# Nanobody design against a Muribaculaceae caspase family protein

Target sequence: MSDTFALIIGNNSYFEPFNLNNAIFDAQAIKNVFVNLGYDVVEYYDVDIAHIVEVLRVIKEKIKNYKHFILYYAGHGMECRGINYLPAIDCQLQFADEYSLSHQSIGLNEIMKILNENTEM

Starting nanobody (VHH) sequence: QVQLQESGGGLVQPGGSLRLSCAASGTIVELNLVGWYRQAPGKERELVASINSNGVKLYAESVEGRFTISRDNVKNTLYLQMNSLKPEDTAMYYCRDEYNESWGQGTQVTVSS

Predicted starting complex, target first:
């Protein structure tokens, strides 16, 4: 059993013009490196809005059992007024604003909040 | 019909800065989703940064933290501030209006010691 949990996310299939060709390939390559190092790995590809809650739930549950947590994200990052978002593939990026991003993205602030809550354990 | 004209390219040393401009003109100019692309010799054209009408910005990972996209809707002008330039940033830089599918003619950026 490893001391390290790694979460791998790779997203290609955004709406045009934001589609990517290599993010999933890059994420799979990094996943293979982490598996060979003996880390426990969970991987998600082309994460849509409907599955954001599951990704966050997995992070919350897994970090309790490991000394180290690694997030590898290959995909678009969006910035609005100083806040960074990791949008789901079906987020309407062309028309996005702060409100839609907060509901259609994995928020880096939410991940950090989950991590901070577990430092009290 | 929207016409796009880039400017501000040039030769710069590694670690230097450049500011690119893209002026939009035409009969009716309404910019919604606009962006900067680049193409290095022998490579495909890639998105560098984009900004929509709500001010939401996207950056390629290779330029995050070094480049800043902005727009002036009164002047219909798109900007790319490029700091901490690296030889890998050498490319022809194009602006694009995604709605009208219009490209500028490009401005060359060369980063060389």
């Amino acid at each position: 059993m490893s001391d390290t949990f790694a979460l791998i996310i790779g997203n290609n299939s955004y709406f045009e013009p934001f589609n990517l060709n290599n993010a999933i390939f890059d994420a799979q390559a990094i996943k293979n490196v982490f598996v060979n190092l003996g880390y426990d790995v969970v991987e998600y590809y082309d994460v849509d809005i409907a599955h954001i809650v599951e990704v966050l739930r997995v992070i919350k549950e897994k970090i309790k059992n490991y000394k180290h947590f690694i997030l590898y994200y290959a995909g678009h990052g969006m910035e609005c007024r100083g806040i960074n978002y990791l949008p789901a593939i079906d987020c309407q990026l062309q028309f996005a604003d702060e409100y839609s991003l907060s509901h259609q993205s994995i928020g880096l602030n939410e991940i950090m909040k989950i991590l901070n809550e577990n430092t009290e354990m | 019909q929207v016409q796009l004209q880039e400017s501000g390219g040039g030769l710069v040393q590694p670690g230097g800065s450049l500011r690119l401009s893209c002026a939009a003109s035409g009969t009716i100019v309404e910019l919604n989703l606009v962006g900067w692309y680049r193409q290095a010799p022998g490579k495909e054209r890639e998105l560098v940064a984009s900004i929509n009408s709500n001010g939401v910005k996207l950056y390629a990972e290779s330029v995050e933290g070094r480049f800043t996209i902005s727009r002036d809707n009164v002047k219909n002008t798109l900007y790319l501030q490029m700091n901490s330039l690296k030889p890998e940033d050498t490319a022809m830089y194009y602006c694009r209006d995604e709605y009208n599918e219009s490209w500028g003619q490009g401005t060359q950026v060369t980063v060389s010691s």

The site on this caspase family protein is mostly loops: Pro17 and Phe18, His76 and Gly77, and Leu93 through Asp97. It also includes a strand, Met78 through Cys80, and Leu101 in a helix. The starting binder meets it mainly through CDR2. Residues are numbered sequentially along each chain, not by an antibody scheme.

Nothing here has been measured; all structures and outcomes are computed predictions. Each candidate is made from, and compared with, the best design so far, called the parent.

1. N54Y replaces the binder's CDR2 Asn54, which hydrogen bonds to the backbone of target Phe95 and Ala96 and rests against Asp97. On evaluation, this candidate is predicted to bind much more weakly than the parent, and it is dropped. It cannot be placed reliably on the target, so its contacts are unknown. Tyrosine may be too large to sit so near the loop backbone.

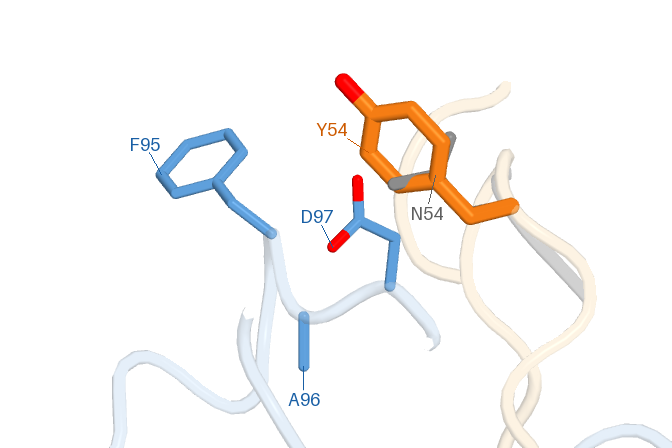
N54Y beside target Phe95, Ala96 and Asp97, with the old side chain in gray, the new one in orange and target residues in blue. Each close-up shows one of several predicted models, with close polar atoms joined by dashes; a bond that most other predictions lack is treated as absent in the text.

2. N54H changes the same asparagine, while Y99D replaces a CDR3 tyrosine that has no steady contact with the target. If the binder takes on both mutations, its predicted engagement is greatly enhanced, and this candidate becomes the parent. His54 gives up the backbone hydrogen bonds and lies against target Ala96 and Asp97. Asp99 hydrogen bonds to target Gln94, and binder Lys57 gains a salt bridge to target Glu79. The new polar contacts plausibly help, but neither mutation can be credited alone.

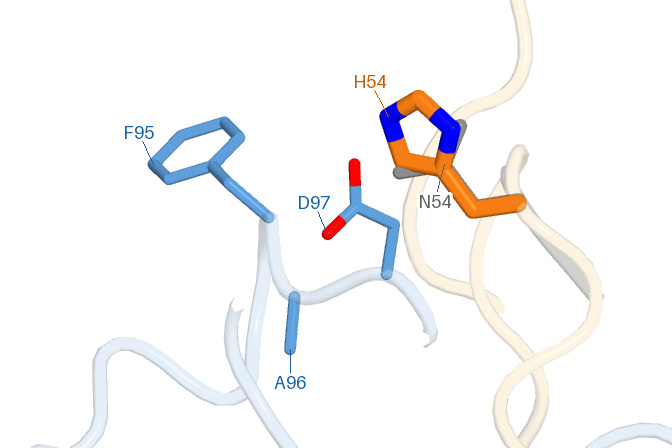
N54H with target Phe95, Ala96 and Asp97.

3. L33I alters CDR1 Leu33, which sits against target Pro17, Phe18 and Gln94. The computed verdict is sharply reduced binding, so leucine stays. Ile33 keeps Phe18 and Gln94 but loses Pro17, and the hydrogen bond from binder Asp99 to target Gln94 also goes. Moving the branch point closer to the backbone probably spoils the fit between the target loops, even though size and hydrophobicity hardly change.

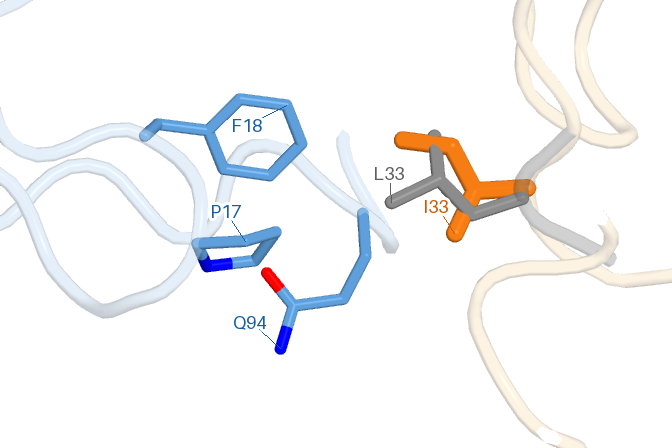
L33I with target Pro17, Phe18 and Gln94.

4. S50G removes the side chain of CDR2 Ser50, which only grazes target Phe18. Carrying S50G, the binder is predicted to bind far worse than the parent, which is retained. Gly50 makes no lasting contact, and the salt bridge from binder Lys57 to target Glu79 disappears. Glycine may loosen the strand leading into CDR2, an effect that would reach beyond its own position.

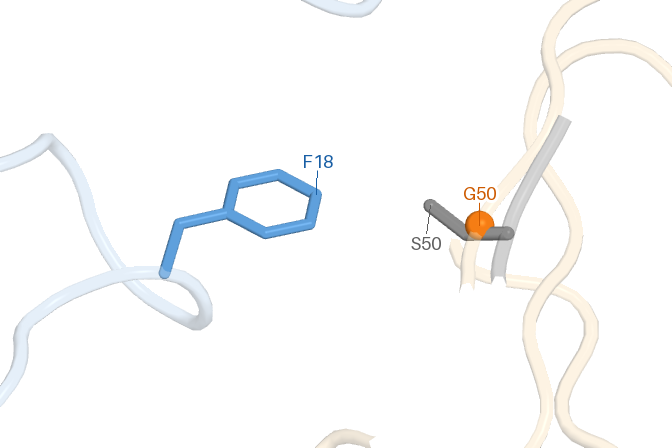
S50G with target Phe18.

5. S50G is now paired with L58I, at a CDR2 leucine that lies against target Phe18, His76 and Met78. Evaluation predicts weaker binding than the parent's, and neither mutation is kept. Ile58 touches the same residues as leucine, while Gly50 again has no steady partner. The setback is smaller than with S50G alone and the salt bridge to target Glu79 survives, so isoleucine may partly offset the glycine. Its effect alongside Ser50 is unknown.

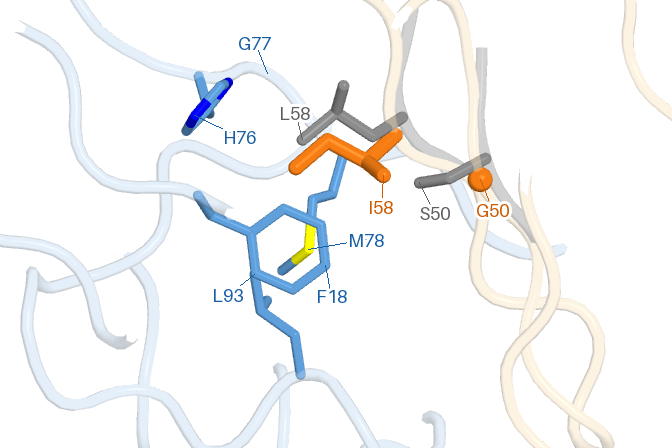
L58I and S50G with target Phe18, His76, Gly77, Met78 and Leu93.

6. K57R replaces CDR2 Lys57, which holds target Glu79 through both a backbone-to-backbone hydrogen bond and a salt bridge. If the binder takes on K57R, its engagement is expected to be enhanced, and the mutation is carried forward. Arg57 keeps both interactions, while binder His54 loses touch with target Ala96. No added contact explains the gain, though arginine's broad guanidinium group may meet the carboxylate with better geometry.

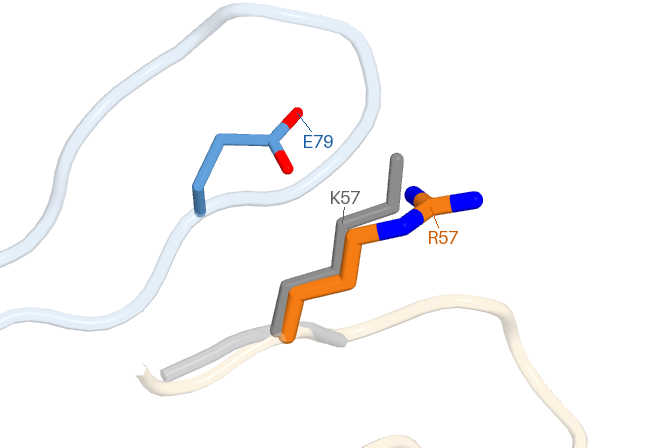
K57R with target Glu79.

7. R57Y puts an aromatic ring in place of the arginine paired with target Glu79. The predicted verdict is greatly reduced binding, and Arg57 remains. The candidate settles into no dependable position on the target. Tyrosine cannot form the salt bridge, which is a likely cause, and its rigid ring may also fit poorly beside the target strand.

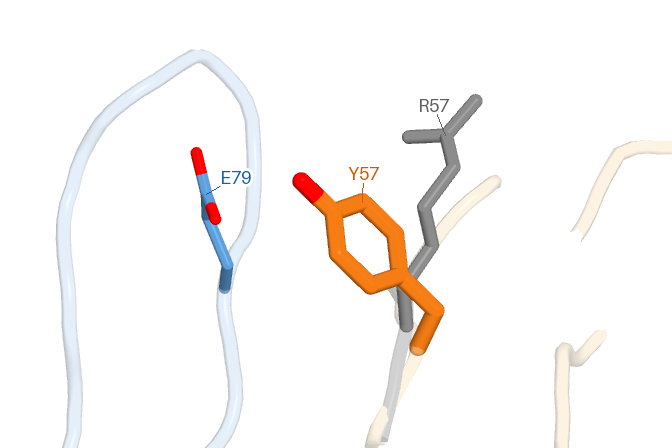
R57Y with target Glu79.

8. S50R introduces a long, positive side chain at binder Ser50, which in the current parent rests against target Phe18. Carrying S50R, the binder is modelled to bind about like the parent, and the mutation is not adopted. Arg50 contacts target Pro17 and Phe18 and hydrogen bonds to the Pro17 backbone. Binder Leu33 gains contact with target Pro17, Asn52 with the Gln94 backbone, and His54 with Ala96. However, binder Leu33 and Val56 lose target Leu93, and framework Leu47 loses Phe18. The gains and losses appear to cancel.

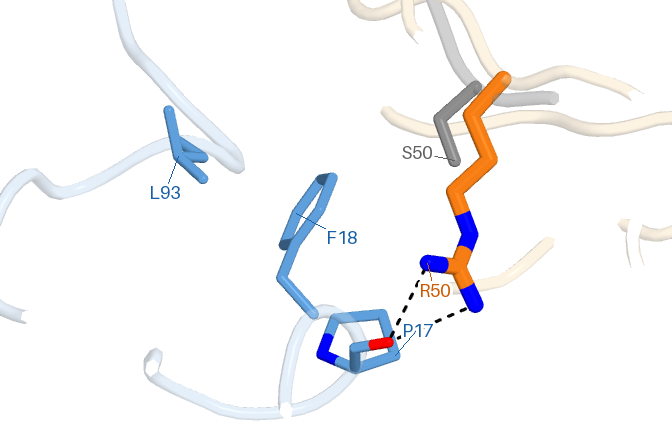
S50R with target Pro17, Phe18 and Leu93.

9. S50D places a short acid at the same serine, next to target Phe18. Once evaluated, this candidate is predicted to bind much more weakly than the parent and is set aside. Asp50 only brushes Phe18. Size alone is an unlikely cause, since arginine is tolerated. Aspartate probably holds its charge too close to a nonpolar surface, whereas arginine can offer a hydrocarbon stem and donate a hydrogen bond farther out.

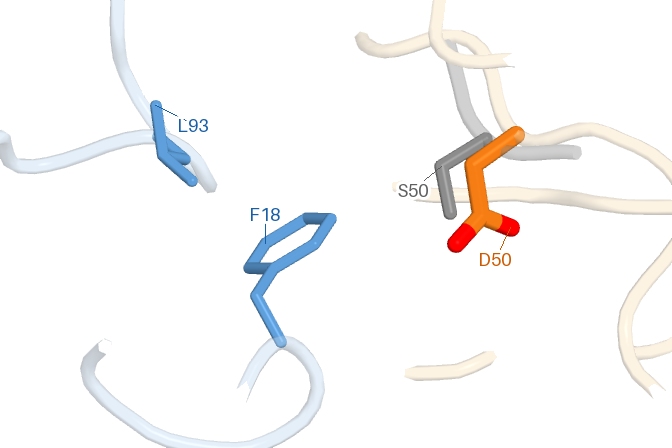
S50D with target Phe18 and Leu93.

10. R96N shortens the binder's CDR3 Arg96, which has only a glancing contact with target Pro17. The modelled verdict is a large drop in binding, so the parent stands. Asn96 has no stable target contact. Binder Asn52 gains a hydrogen bond to the target Gln94 backbone, but Leu33 and Val56 lose target Leu93, and Ser50 lets go of Phe18. These scattered changes suggest that Arg96 helps position the binding face.

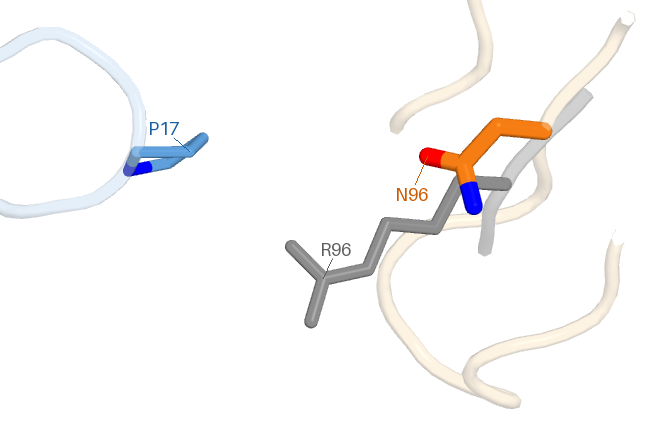
R96N with target Pro17.

11. N52D and V56T both alter CDR2. Asn52 hydrogen bonds to the backbone of target Leu93 and Ala96, and Val56 nestles among target Met78, Cys80, Leu93, Ala96, Asp97 and Leu101. If the binder takes on this pair, its predicted engagement is severely impaired, and both are discarded. No reliable bound arrangement emerges. Aspartate lacks the amide that donates hydrogen bonds to backbone carbonyls, which could explain the loss, but its effect cannot be separated from threonine's.

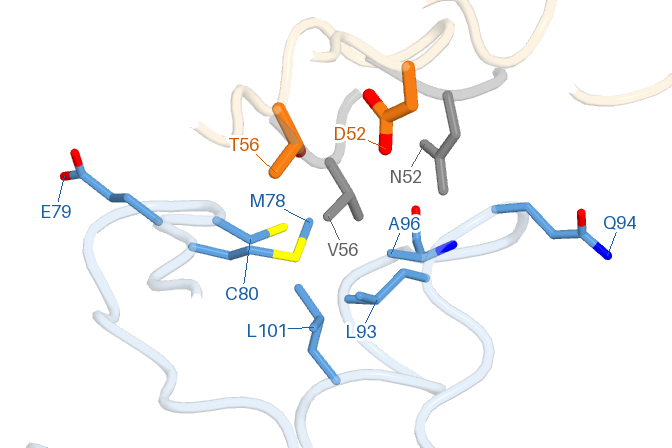
V56T and N52D with target Met78, Glu79, Cys80, Leu93, Gln94, Ala96 and Leu101.

12. R57Q substitutes a neutral amide for binder Arg57, the backbone and salt bridge partner of target Glu79. Carrying R57Q, the binder is expected to bind far worse than the parent, so arginine is kept. Gln57 preserves the backbone hydrogen bond but has no salt bridge. Together with the lysine, arginine and tyrosine results, this points to a need for positive charge opposite Glu79.

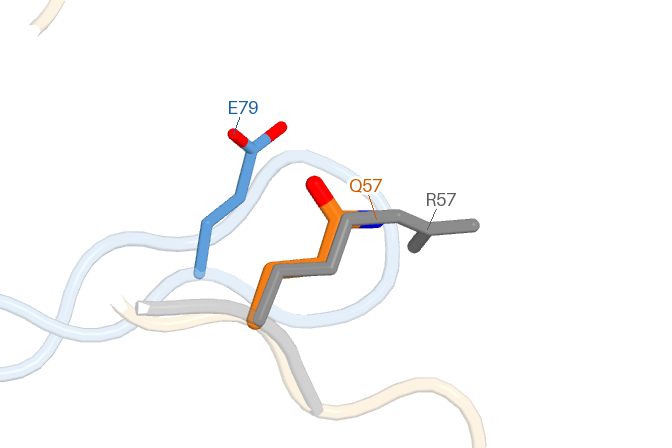
R57Q with target Glu79.

13. V56S puts a small hydroxyl side chain where binder Val56 touches target Met78, Cys80, Leu93, Ala96, Asp97 and Leu101. On evaluation, this candidate is predicted to bind more strongly than the parent and replaces it. Ser56 keeps Met78 and Cys80 and trades its other contacts for a hydrogen bond to the Ala96 backbone. Binder Leu33 now reaches target Pro17, Asn52 meets Gln94 and His54 meets Phe95, while Leu33 and Leu58 leave Leu93. The smaller residue may let CDR2 settle more favorably against the target loop.

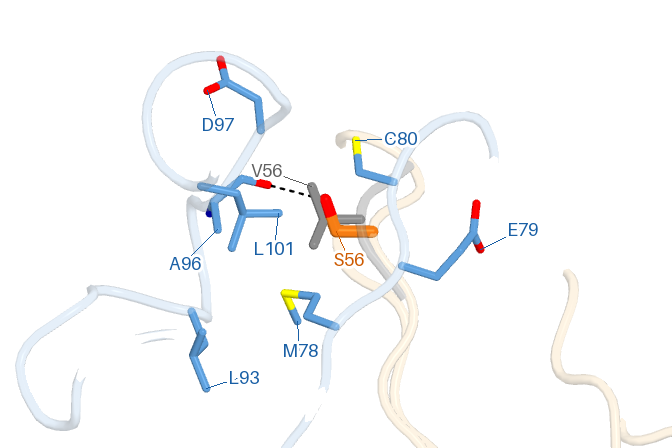
V56S with target Met78, Glu79, Cys80, Leu93, Ala96, Asp97 and Leu101.

14. S56F and D99Q replace the binder serine bonded to target Ala96 and the aspartate bonded to target Gln94. The computed verdict on the pair is much reduced binding, and the parent is unchanged. Phe56 spreads across target Met78, Cys80, Tyr85, Asp97, Glu98 and Leu101 but lacks the Ala96 bond. Gln99 finds no steady partner, and binder His54 loses target Phe95. Broader contact apparently fails to repay the lost hydrogen bonds, though either mutation could be responsible.

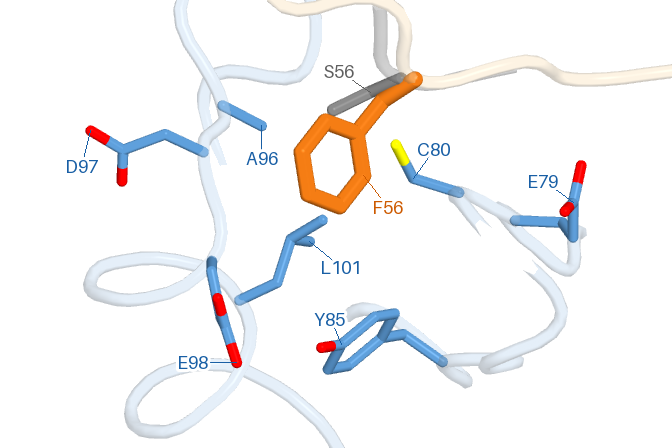
S56F with target Glu79, Cys80, Tyr85, Ala96, Asp97, Glu98 and Leu101.

15. Y59N changes a CDR2 tyrosine that skims target Gly77, and D99L changes the CDR3 aspartate bonded to target Gln94. Carrying both, the binder is predicted to bind far worse than the parent, and neither is retained. Asn59 and Leu99 make no persistent target contacts, and binder Ser56 loses target Cys80. As in the previous candidate, the missing Gln94 bond may matter, but removing the tyrosine could also unsettle CDR2.

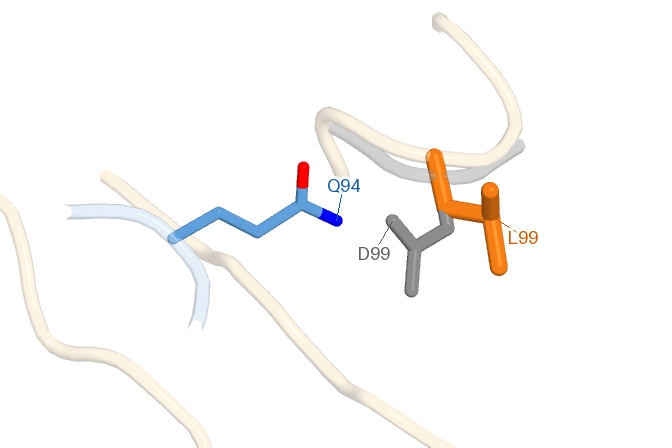
D99L with target Gln94.

16. G55D adds an acidic side chain at CDR2 Gly55, which lies at the fringe of target Glu79. If the binder takes on G55D, its predicted engagement is roughly preserved, and the parent keeps its glycine. Asp55 has the same marginal contact with Glu79. The side chain probably faces solvent, where it neither helps nor meets much repulsion.

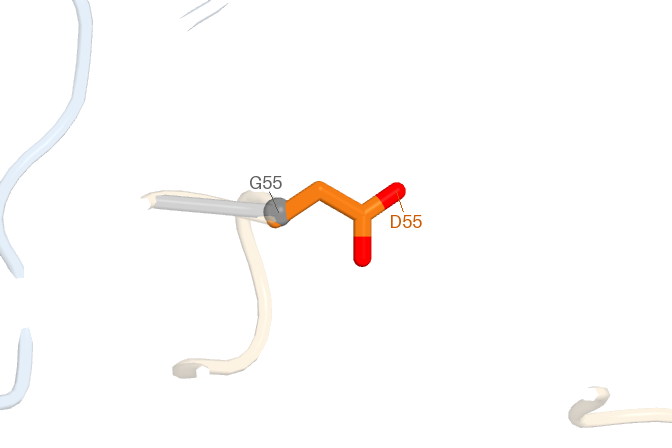
G55D, with no target residue near enough to be drawn.

17. S56N enlarges binder Ser56, which touches target Met78 and Cys80 and bonds to the Ala96 backbone. The predicted verdict is a steep loss of binding, so serine stays. The candidate has no trustworthy placement from which to read contacts. Polarity alone seems insufficient here: the longer amide may be unable to reproduce serine's close hydrogen bond, while also lacking valine's nonpolar surface.

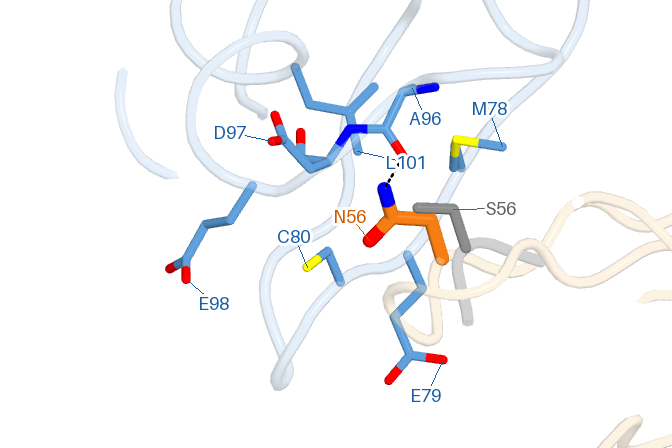
S56N with target Met78, Glu79, Cys80, Ala96, Asp97, Glu98 and Leu101.

18. L58T puts a shorter, more polar residue at binder Leu58, which rests on target Phe18, His76 and Met78. Carrying L58T, the binder is computed to bind far worse than the parent, and the mutation is dropped. Its position on the target becomes uncertain. Isoleucine keeps these contacts in candidate 5, so the patch probably needs a larger hydrophobic side chain than threonine offers.

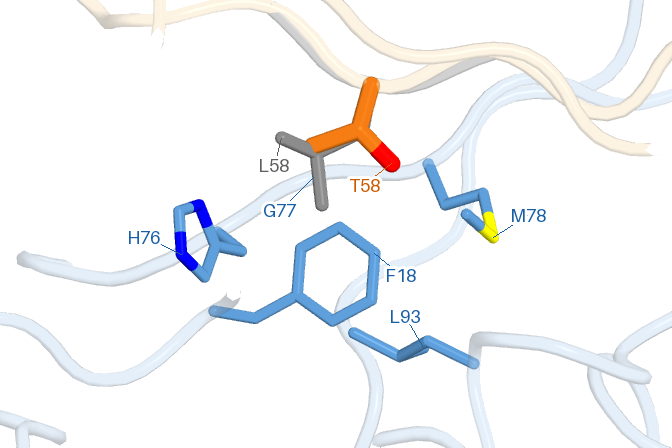
L58T laid onto the parent's pose, with target Phe18, His76, Gly77, Met78 and Leu93.

The best design overall is candidate 13, which carries N54H, V56S, K57R and Y99D. It is predicted to bind far better than the starting nanobody, and its interface is modelled with confidence.

Final sequence: QVQLQESGGGLVQPGGSLRLSCAASGTIVELNLVGWYRQAPGKERELVASINSHGSRLYAESVEGRFTISRDNVKNTLYLQMNSLKPEDTAMYYCRDEDNESWGQGTQVTVSS

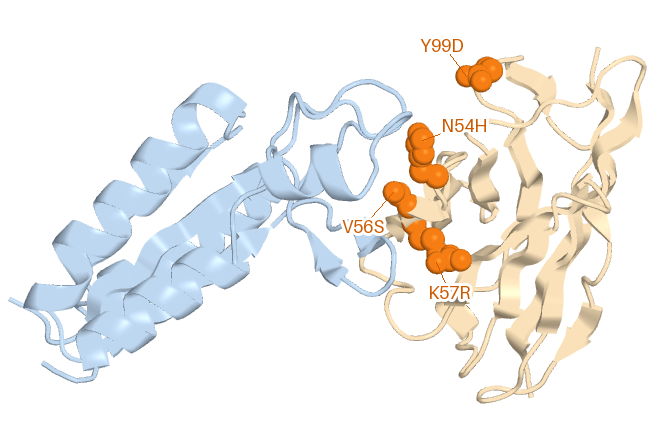
The whole final complex, with the target in pale blue, the binder in pale orange and side chains that differ from the start as orange spheres.

The predictions favor a binder whose CDR2 spans the target strand at Glu79 and the loop around Ala96. Binder position 57 should be positive, preferably arginine, to add a salt bridge to its backbone pairing with Glu79. Position 56 does best as serine, which joins Asn52 in hydrogen bonding to the target loop's backbone. His54 against target Phe95 and Asp97, and Asp99 bonded to target Gln94, are favored as a pair.

Around target Pro17 and Phe18, the predictions favor leucine at binder positions 33 and 58, with Leu47, Ser50 and Glu98 completing the contact and Arg96 apparently supporting it. Arginine at 50 and aspartate at 55 are tolerated without clear gain. The changes to avoid are isoleucine at 33, glycine or aspartate at 50, tyrosine at 54, asparagine at 56 or 96, loss of charge at 57 and threonine at 58. N52D, V56T, S56F, Y59N and replacements of Asp99 also call for caution, though they are tested only in pairs.